Residue replacements in a minibinder against a DUF861 protein

The target was the DUF861 domain-containing protein from Subtercola.

Target sequence: MTPMNEEFDRVRDTNTADAPWEPIDEVDVVGGHPSTRTLLLFESAGPVEAGIWEMSEGAARDVEVDEVCLILAGRASLAINDHPPVEIAAGSFVTLRAGDRTVWTVHQSLRKLYIVTTL

Starting binder sequence: NSLPEIVELFKRAIAAYRGGDTEMAEYLIRAAVRLIKQSPEDEEYYYQLGKRYFRRYPELREKFKRLMEEQ

Predicted structure:
């Protein structure tokens, strides 16, 4: 059972060394053998979740939820829906809307701080 | 044509579940699945979307999966 009322420290270390890498499901892989890992930093009783997400070299598709994120490290290209891919790197700010079809093509392990709402 | 409505139902199901009203959460998921089934060519897309919304809510994800597999 996942705790729904977990307490979060107000100041968090964002180091992901202890978060396990998980391979991306083969049906979503577009190239290489990418994996992801996630460190949950904050989840409120309201609708907000924030964390660190990382993706290793490779390419994968996804269907997104409402999210804003800041790229902290790495290099990738991101294609959203029918738009041409855009290069992203540290300092890139990305907005995703629920239902966006994306392809993440990671050239150097990508690390992002994300904020999503599920409400 | 139903994306905003389906997203709203997913969000409301999560809110109800987090508030302890699991019966309302199941009702809202069922309503979302009924809308999804009206567009069979988009079922895989909406299945992936729902899995993303329910990623951290295993009970809701399992209910959603079962309802999508019925019919």
């Amino acid at each position: 059972m996942t705790p729904m009322n977990e307490e979060f420290d107000r100041v968090r270390d964002t180091n992901t060394a202890d978060a396990p890498w998980e391979p991306i499901d083969e049906v979503d892989v577009v190239g290489g053998h990418p994996s992801t890992r996630t460190l949950l930093l904050f989840e409120s009783a309201g609708p907000v979740e924030a964390g660190i997400w990382e993706m290793s070299e490779g390419a994968a598709r996804d269907v997104e939820v409402d999210e804003v994120c800041l790229i902290l490290a790495g290099r990738a290209s991101l294609a959203i829906n029918d738009h041409p891919p855009v290069e992203i790197a540290a300092g890139s700010f990305v907005t995703l809307r629920a239902g966006d079809r994306t392809v993440w093509t990671v050239h150097q392990s990508l690390r992002k701080l994300y904020i999503v709402t599920t409400l | 044509n139903s994306l905003p409505e389906i997203v709203e139902l997913f969000k409301r199901a999560i809110a109800a579940y987090r508030g302890g009203d699991t019966e309302m959460a199941e009702y809202l998921i069922r309503a979302a699945v009924r809308l999804i089934k009206q567009s069979p060519e988009d079922e895989e897309y909406y299945y992936q979307l729902g899995k993303r919304y329910f990623r951290r809510y295993p009970e809701l994800r399992e209910k959603f999966k079962r309802l999508m597999e019925e019919q």

All structures and binding effects described here were computed, and none were measured.

The first variant carried Y17E, at a site in the binder's first helix where tyrosine had no lasting contact with the target. The stability of the complex was predicted to be about the same. Glutamate found no partner either, which probably explains why the added charge mattered so little. The starting design remained the incumbent.

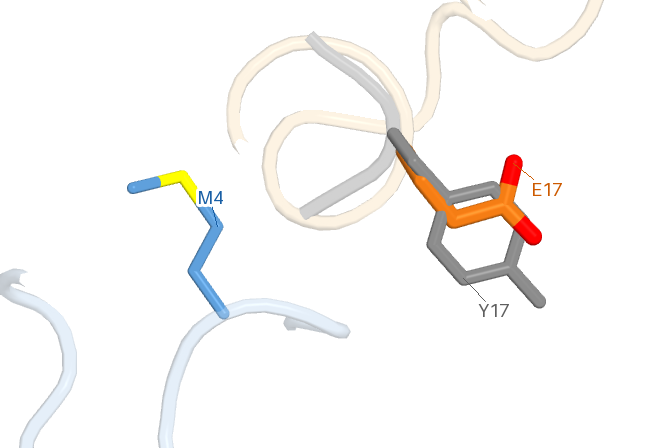
Y17E near target M4, with the old side chain in gray, the new one in orange and the target in blue. Only one of the repeated predictions is pictured each time, with dashes for its possible hydrogen bonds; a bond that most other predictions lack is treated as absent in the text.

L49W and R56F were made together. Binder L49, in the third helix, had rested against target V63, while R56, in the following loop, formed salt bridges with target E43 and E49. The pair was predicted to destabilize the complex and was dropped. The variant could not be placed reliably on the target. Phenylalanine cannot form salt bridges and tryptophan may have been too bulky, but the two effects could not be separated.

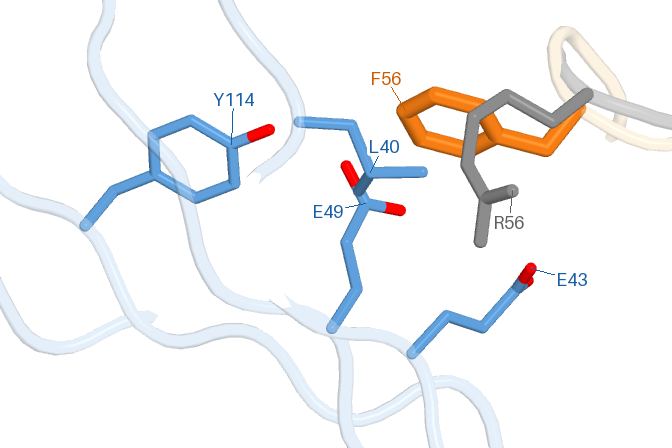
R56F, laid onto the earlier design's pose, with target L40, E43, E49 and Y114.

Another variant combined L3Q and R18K in the first helix. L3 had only grazed target A98 and G99, whereas R18 hydrogen-bonded to the backbone of target S44, A45 and G46. Predicted stability hardly changed, and the incumbent stood. Glutamine bonded to the A98 backbone. Lysine kept the S44 bond, lay against target M4, E43 and A45, and formed a salt bridge with E43; elsewhere, binder R55 paired with target D62. The new interactions may have roughly repaid those lost.

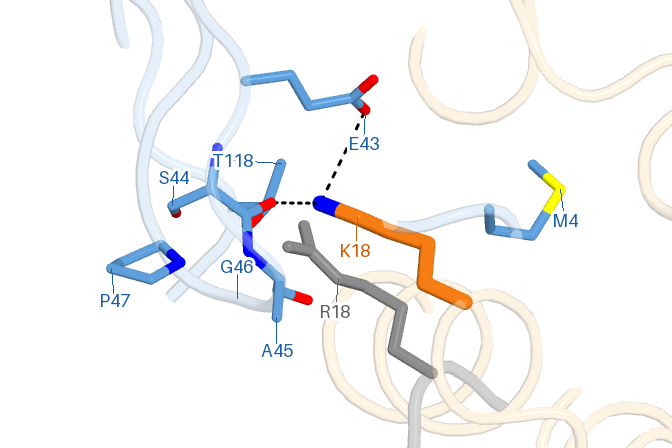
R18K with target M4, E43, S44, A45 and G46.

L49E replaced the binder leucine lying against target V63. It was predicted to destabilize the complex severely, and was discarded. No dependable binding mode emerged. The likely cause was the cost of stripping water from a carboxylate to set it against a valine, on a stretch of target already rich in acidic residues.

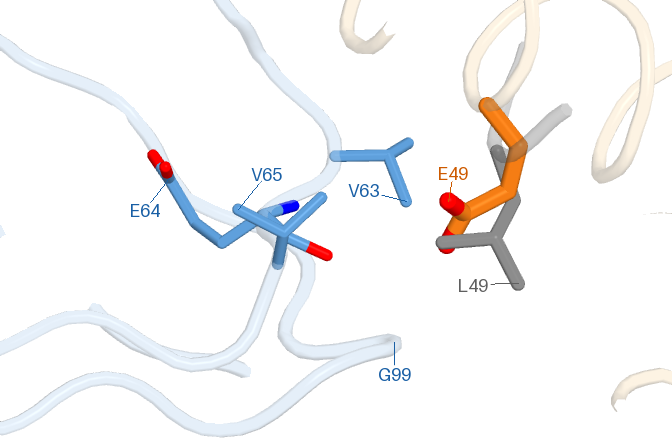
L49E with target V63, E64, V65 and G99.

L3T changed the binder leucine that brushed target A98 and G99. The complex was predicted to be destabilized, so leucine stayed. The variant's position was uncertain, and so light an original contact does not explain the loss. Threonine is shorter than leucine or the glutamine tried earlier, and less suited to a helix, either of which might have contributed.

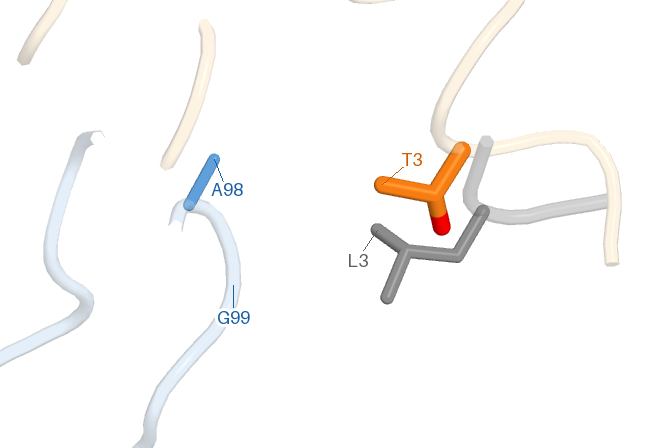
L3T beside target A98 and G99.

Y17V returned to the binder tyrosine that had no steady partner. It was predicted to leave stability essentially unchanged and was not retained. Valine, like glutamate, stayed out of contact, suggesting that this position contributed little to recognition.

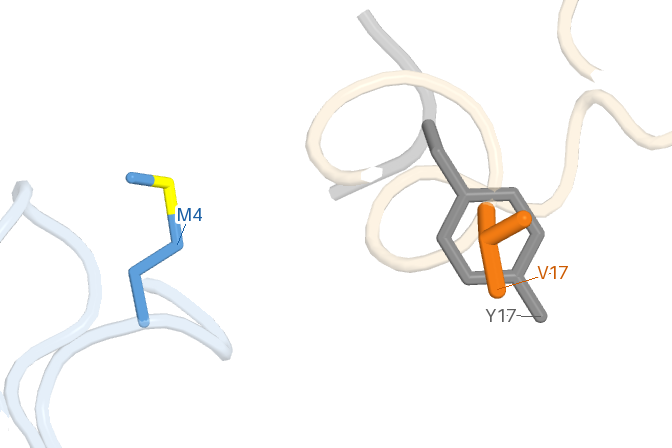
Y17V near target M4.

L49G removed the binder side chain that met target V63. Destabilization of the complex was predicted, and the incumbent was kept. The binder's placement became unreliable. Glycine offers nothing to cover the valine and also tends to loosen a helix, so both packing and local structure may have suffered.

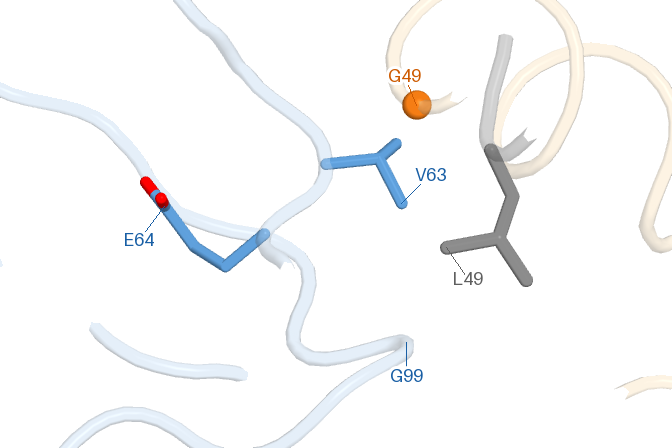
L49G with target V63, E64 and G99.

Y45F was paired with Y57H. Y45, in the binder's third helix, had lain against target V63, G99 and R101 and hydrogen-bonded to the G99 backbone; the loop residue Y57 had only skimmed target E43. No appreciable change in stability was predicted, and neither replacement was kept. Phenylalanine preserved the packing without the hydrogen bond, and histidine made no steady contact. The ring at position 45 therefore seemed more important than its hydroxyl.

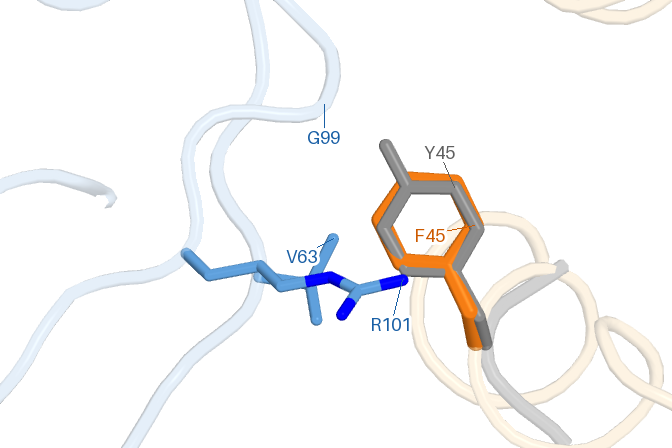
Y45F with target V63, G99 and R101.

E69A altered a glutamate in the binder's fourth helix that had no regular contact with the target. The complex was predicted to be about as stable as before, and the incumbent remained. Alanine also lay away from the target, so there was apparently no interaction to gain or lose.

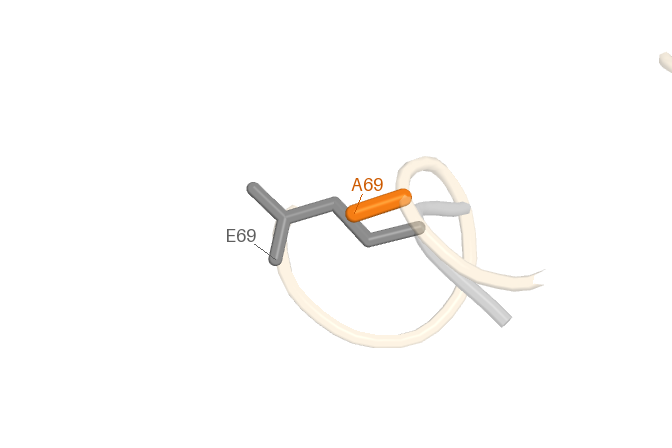
E69A, with no target residue close enough to be drawn.

R18H and L49F together changed the binder arginine that bonded to the backbone of target S44 to G46 and the leucine beside target V63. This variant was predicted to destabilize the complex and was set aside. Its binding geometry was unresolved. Histidine lacks the reach and dependable charge of arginine or lysine, and a rigid ring may have fitted poorly at position 49. Either could have been responsible.

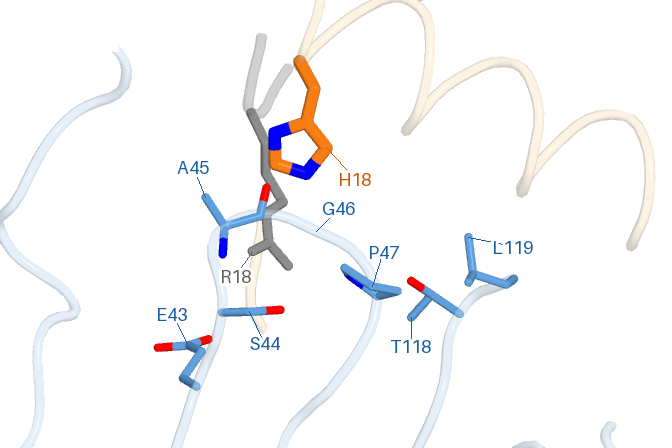
R18H with target E43, S44, A45 and G46.

Y17S and L49M replaced the binder's unengaged tyrosine and its leucine against target V63. Their predicted effect on the complex was neutral, leaving the incumbent in place. Serine made no lasting contact, while methionine preserved the packing against V63. Taken with the earlier variants, this suggested that position 49 needed a nonpolar, nonaromatic side chain of about leucine's size.

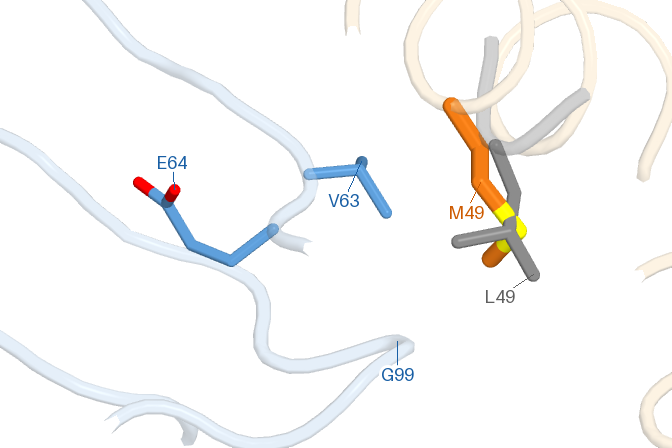
L49M with target V63, E64 and G99.

Y17I was combined with Y45K. The first tyrosine had no steady partner, and the second covered target V63, G99 and R101. Together the replacements were predicted to destabilize the complex, and both were dropped. No trustworthy arrangement of the two proteins was found. Since position 17 had tolerated varied residues, Y45K was the likelier cause, although it was not tested alone: it removed the ring and put a positive charge near target R101.

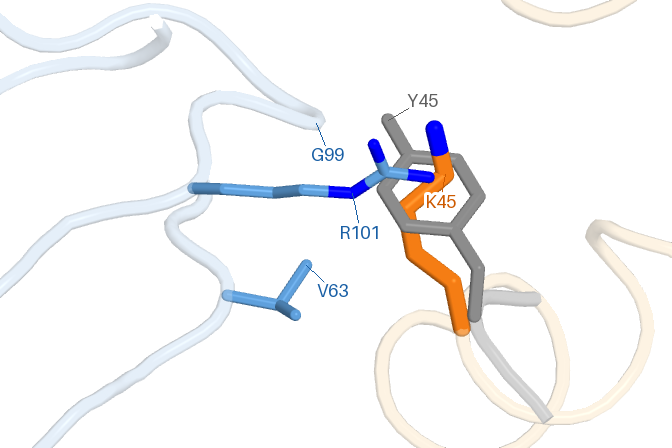
Y45K with target V63, G99 and R101.

Q48R replaced a glutamine in the binder's third helix that leaned on target V63. It was predicted to stabilize the complex, and this variant became the incumbent. Arginine kept the V63 contact and reached farther, forming a salt bridge with target D28 and a hydrogen bond to the V27 backbone. It also lay against target R61. The new attractions apparently outweighed the nearness of that like charge, perhaps because the flat ends of arginines can stack.

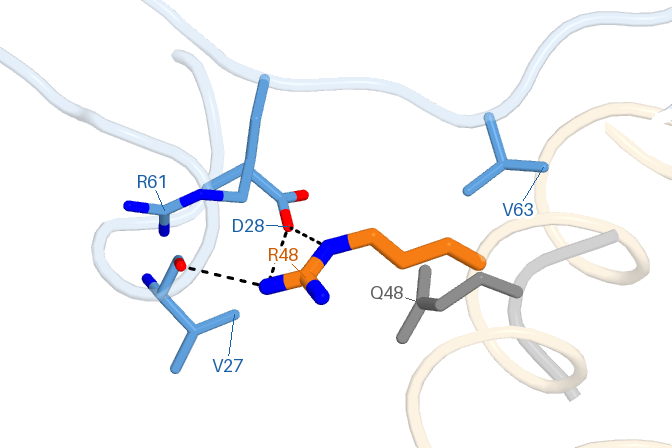
Q48R with target V27, D28, R61 and V63.

R52S was then made in the incumbent, one helical turn beyond R48. Binder R52 had rested on target V65 and formed a salt bridge with target E67. The replacement was predicted to stabilize the complex greatly and was carried forward alongside Q48R. Serine hydrogen-bonded to target D62 and the backbone of V63. Its small size probably let the helix sit close to this target strand, where well-placed hydrogen bonds were worth more than the salt bridge of a long, mobile side chain.

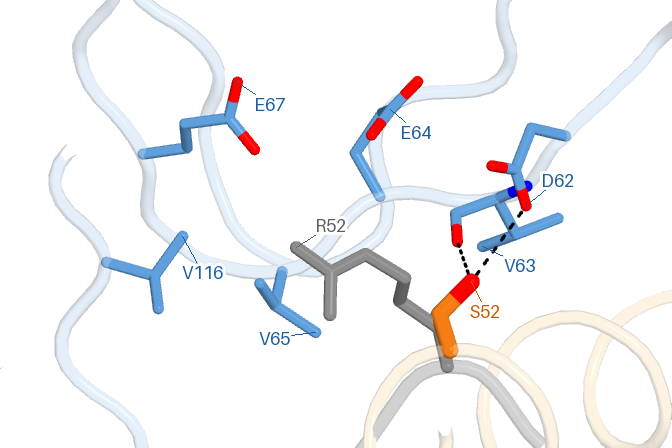
R52S with target D62, V63, V65 and E67.

One variant brought together K11G, I14V and R66E. In the binder's first helix, K11 had lain against target T118 and L119, and I14 had grazed T118; R66, in the fourth helix, had no steady contact. The prediction was a stabilized complex, and all three joined the incumbent. Glycine only brushed T118 and L119, valine lightly met target P47 and T118, and glutamate remained unengaged. Elsewhere, binder V7 gained contact with target A98, and R48 with target D62. Smaller side chains may have allowed closer seating, but no single replacement could be credited.

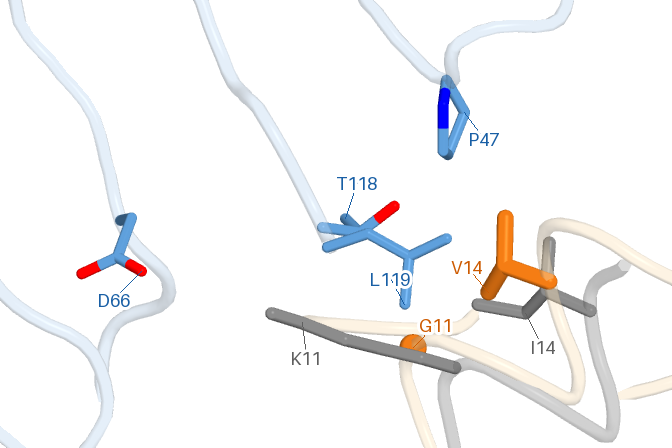
K11G and I14V with target P47, D66, T118 and L119.

E8R and Y53F came next. Binder E8, in the first helix, had just reached target L119, and Y53, in the third, lay against target V65 and T118. A large destabilization of the complex was predicted, and the incumbent was retained. Arginine made no steady contact, while phenylalanine kept both of tyrosine's partners. Contacts vanished elsewhere, between binder V7 and target A98, binder R18 and target E43, and binder R56 and target L40. The binder may have shifted as a whole, but the local contacts did not reveal why or which replacement was responsible.

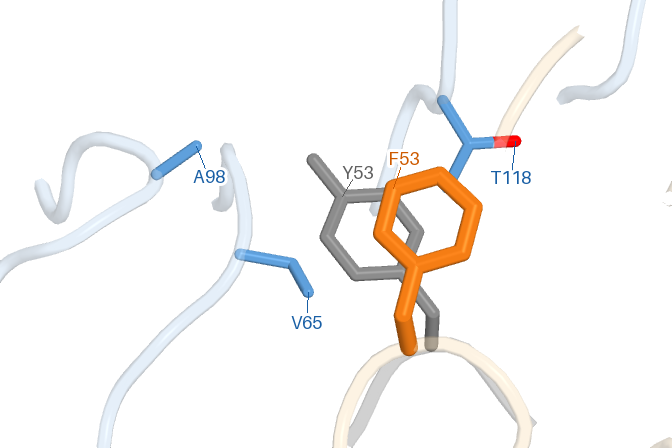
Y53F with target V65, A98 and T118.

S52V replaced the binder serine that hydrogen-bonded to target D62 and the V63 backbone. This was predicted to destabilize the complex sharply, so serine stayed. The variant had no well-defined position on the target. Valine lacks a hydroxyl and adds branched bulk near the backbone. Together with the arginine result, this implied that the site favored a residue both small and able to hydrogen-bond.

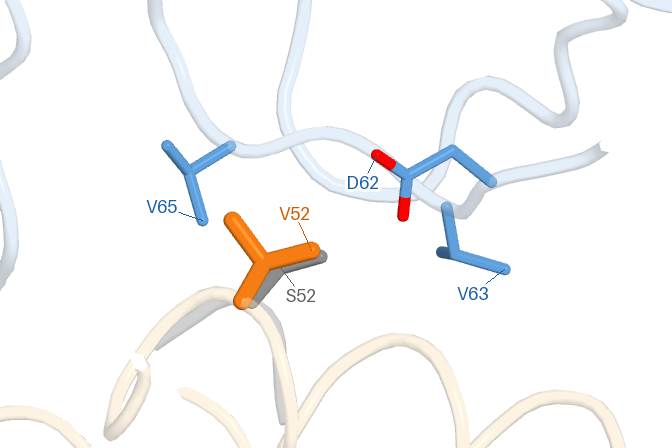
S52V with target D62, V63 and V65.

S2L and A15L were introduced in the binder's first helix. S2 had no lasting target contact, and A15 sat against target P47 and L119. The two were predicted to stabilize the complex and entered the incumbent. L2 remained unengaged, while L15 lay against T118 and L119. Binder R12 gained contact with L119, V14 settled against T118, and R18 gained a hydrogen bond to the target G46 backbone, although Y53 lost its contact with T118. Better coverage of the target chain's end by L15 was a plausible reason, but that replacement was not tested alone.

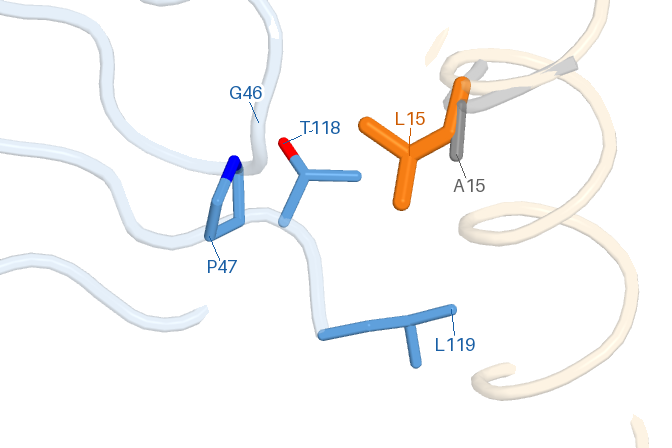
A15L with target G46, P47, T118 and L119.

The best design overall thus carried S2L, K11G, I14V, A15L, Q48R, R52S and R66E. Its interface was modelled with confidence, and its complex was predicted to be far more stable than that of the starting design.

Final binder sequence: NLLPEIVELFGRAVLAYRGGDTEMAEYLIRAAVRLIKQSPEDEEYYYRLGKSYFRRYPELREKFKELMEEQ

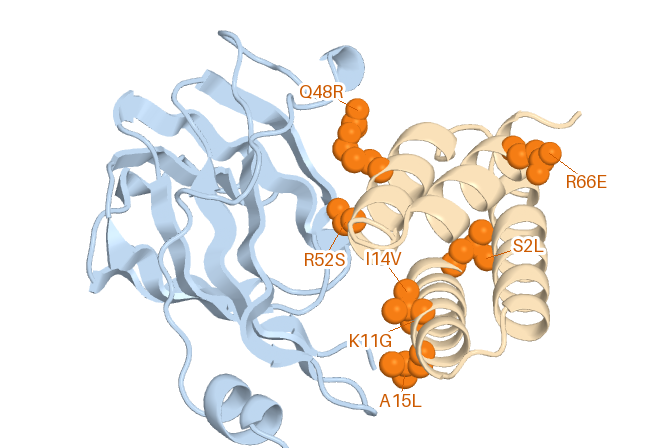
The whole final complex, with the target in pale blue, the binder in pale orange and the side chains that differ from the start as orange spheres.

The predictions favored a binder whose third helix fitted closely around target D62, V63 and V65. The clearest preferences were serine at binder position 52, bonding to D62 and the V63 backbone, and arginine at 48, pairing with target D28. An aromatic ring at 45 and leucine or methionine at 49 covered V63, while Y53 met V65. Positive side chains matched the surrounding acids: binder K51 paired with target D25 and D28, and R56 with target E43 and E49. In the first helix, the favored combination had a long basic residue at 18 for target E43 and the adjoining backbone, glycine at 11, and valine and leucine at 14 and 15 against target T118 and L119. Positions 17 and 69 appeared to matter little.

The predictions disfavored glutamate or glycine at binder position 49, arginine or valine at 52, and threonine at 3. Aromatic residues at 49, lysine at 45, histidine at 18, phenylalanine at 56 and the E8R and Y53F pair also appeared in variants predicted to be less stable, though none of those replacements was tested alone.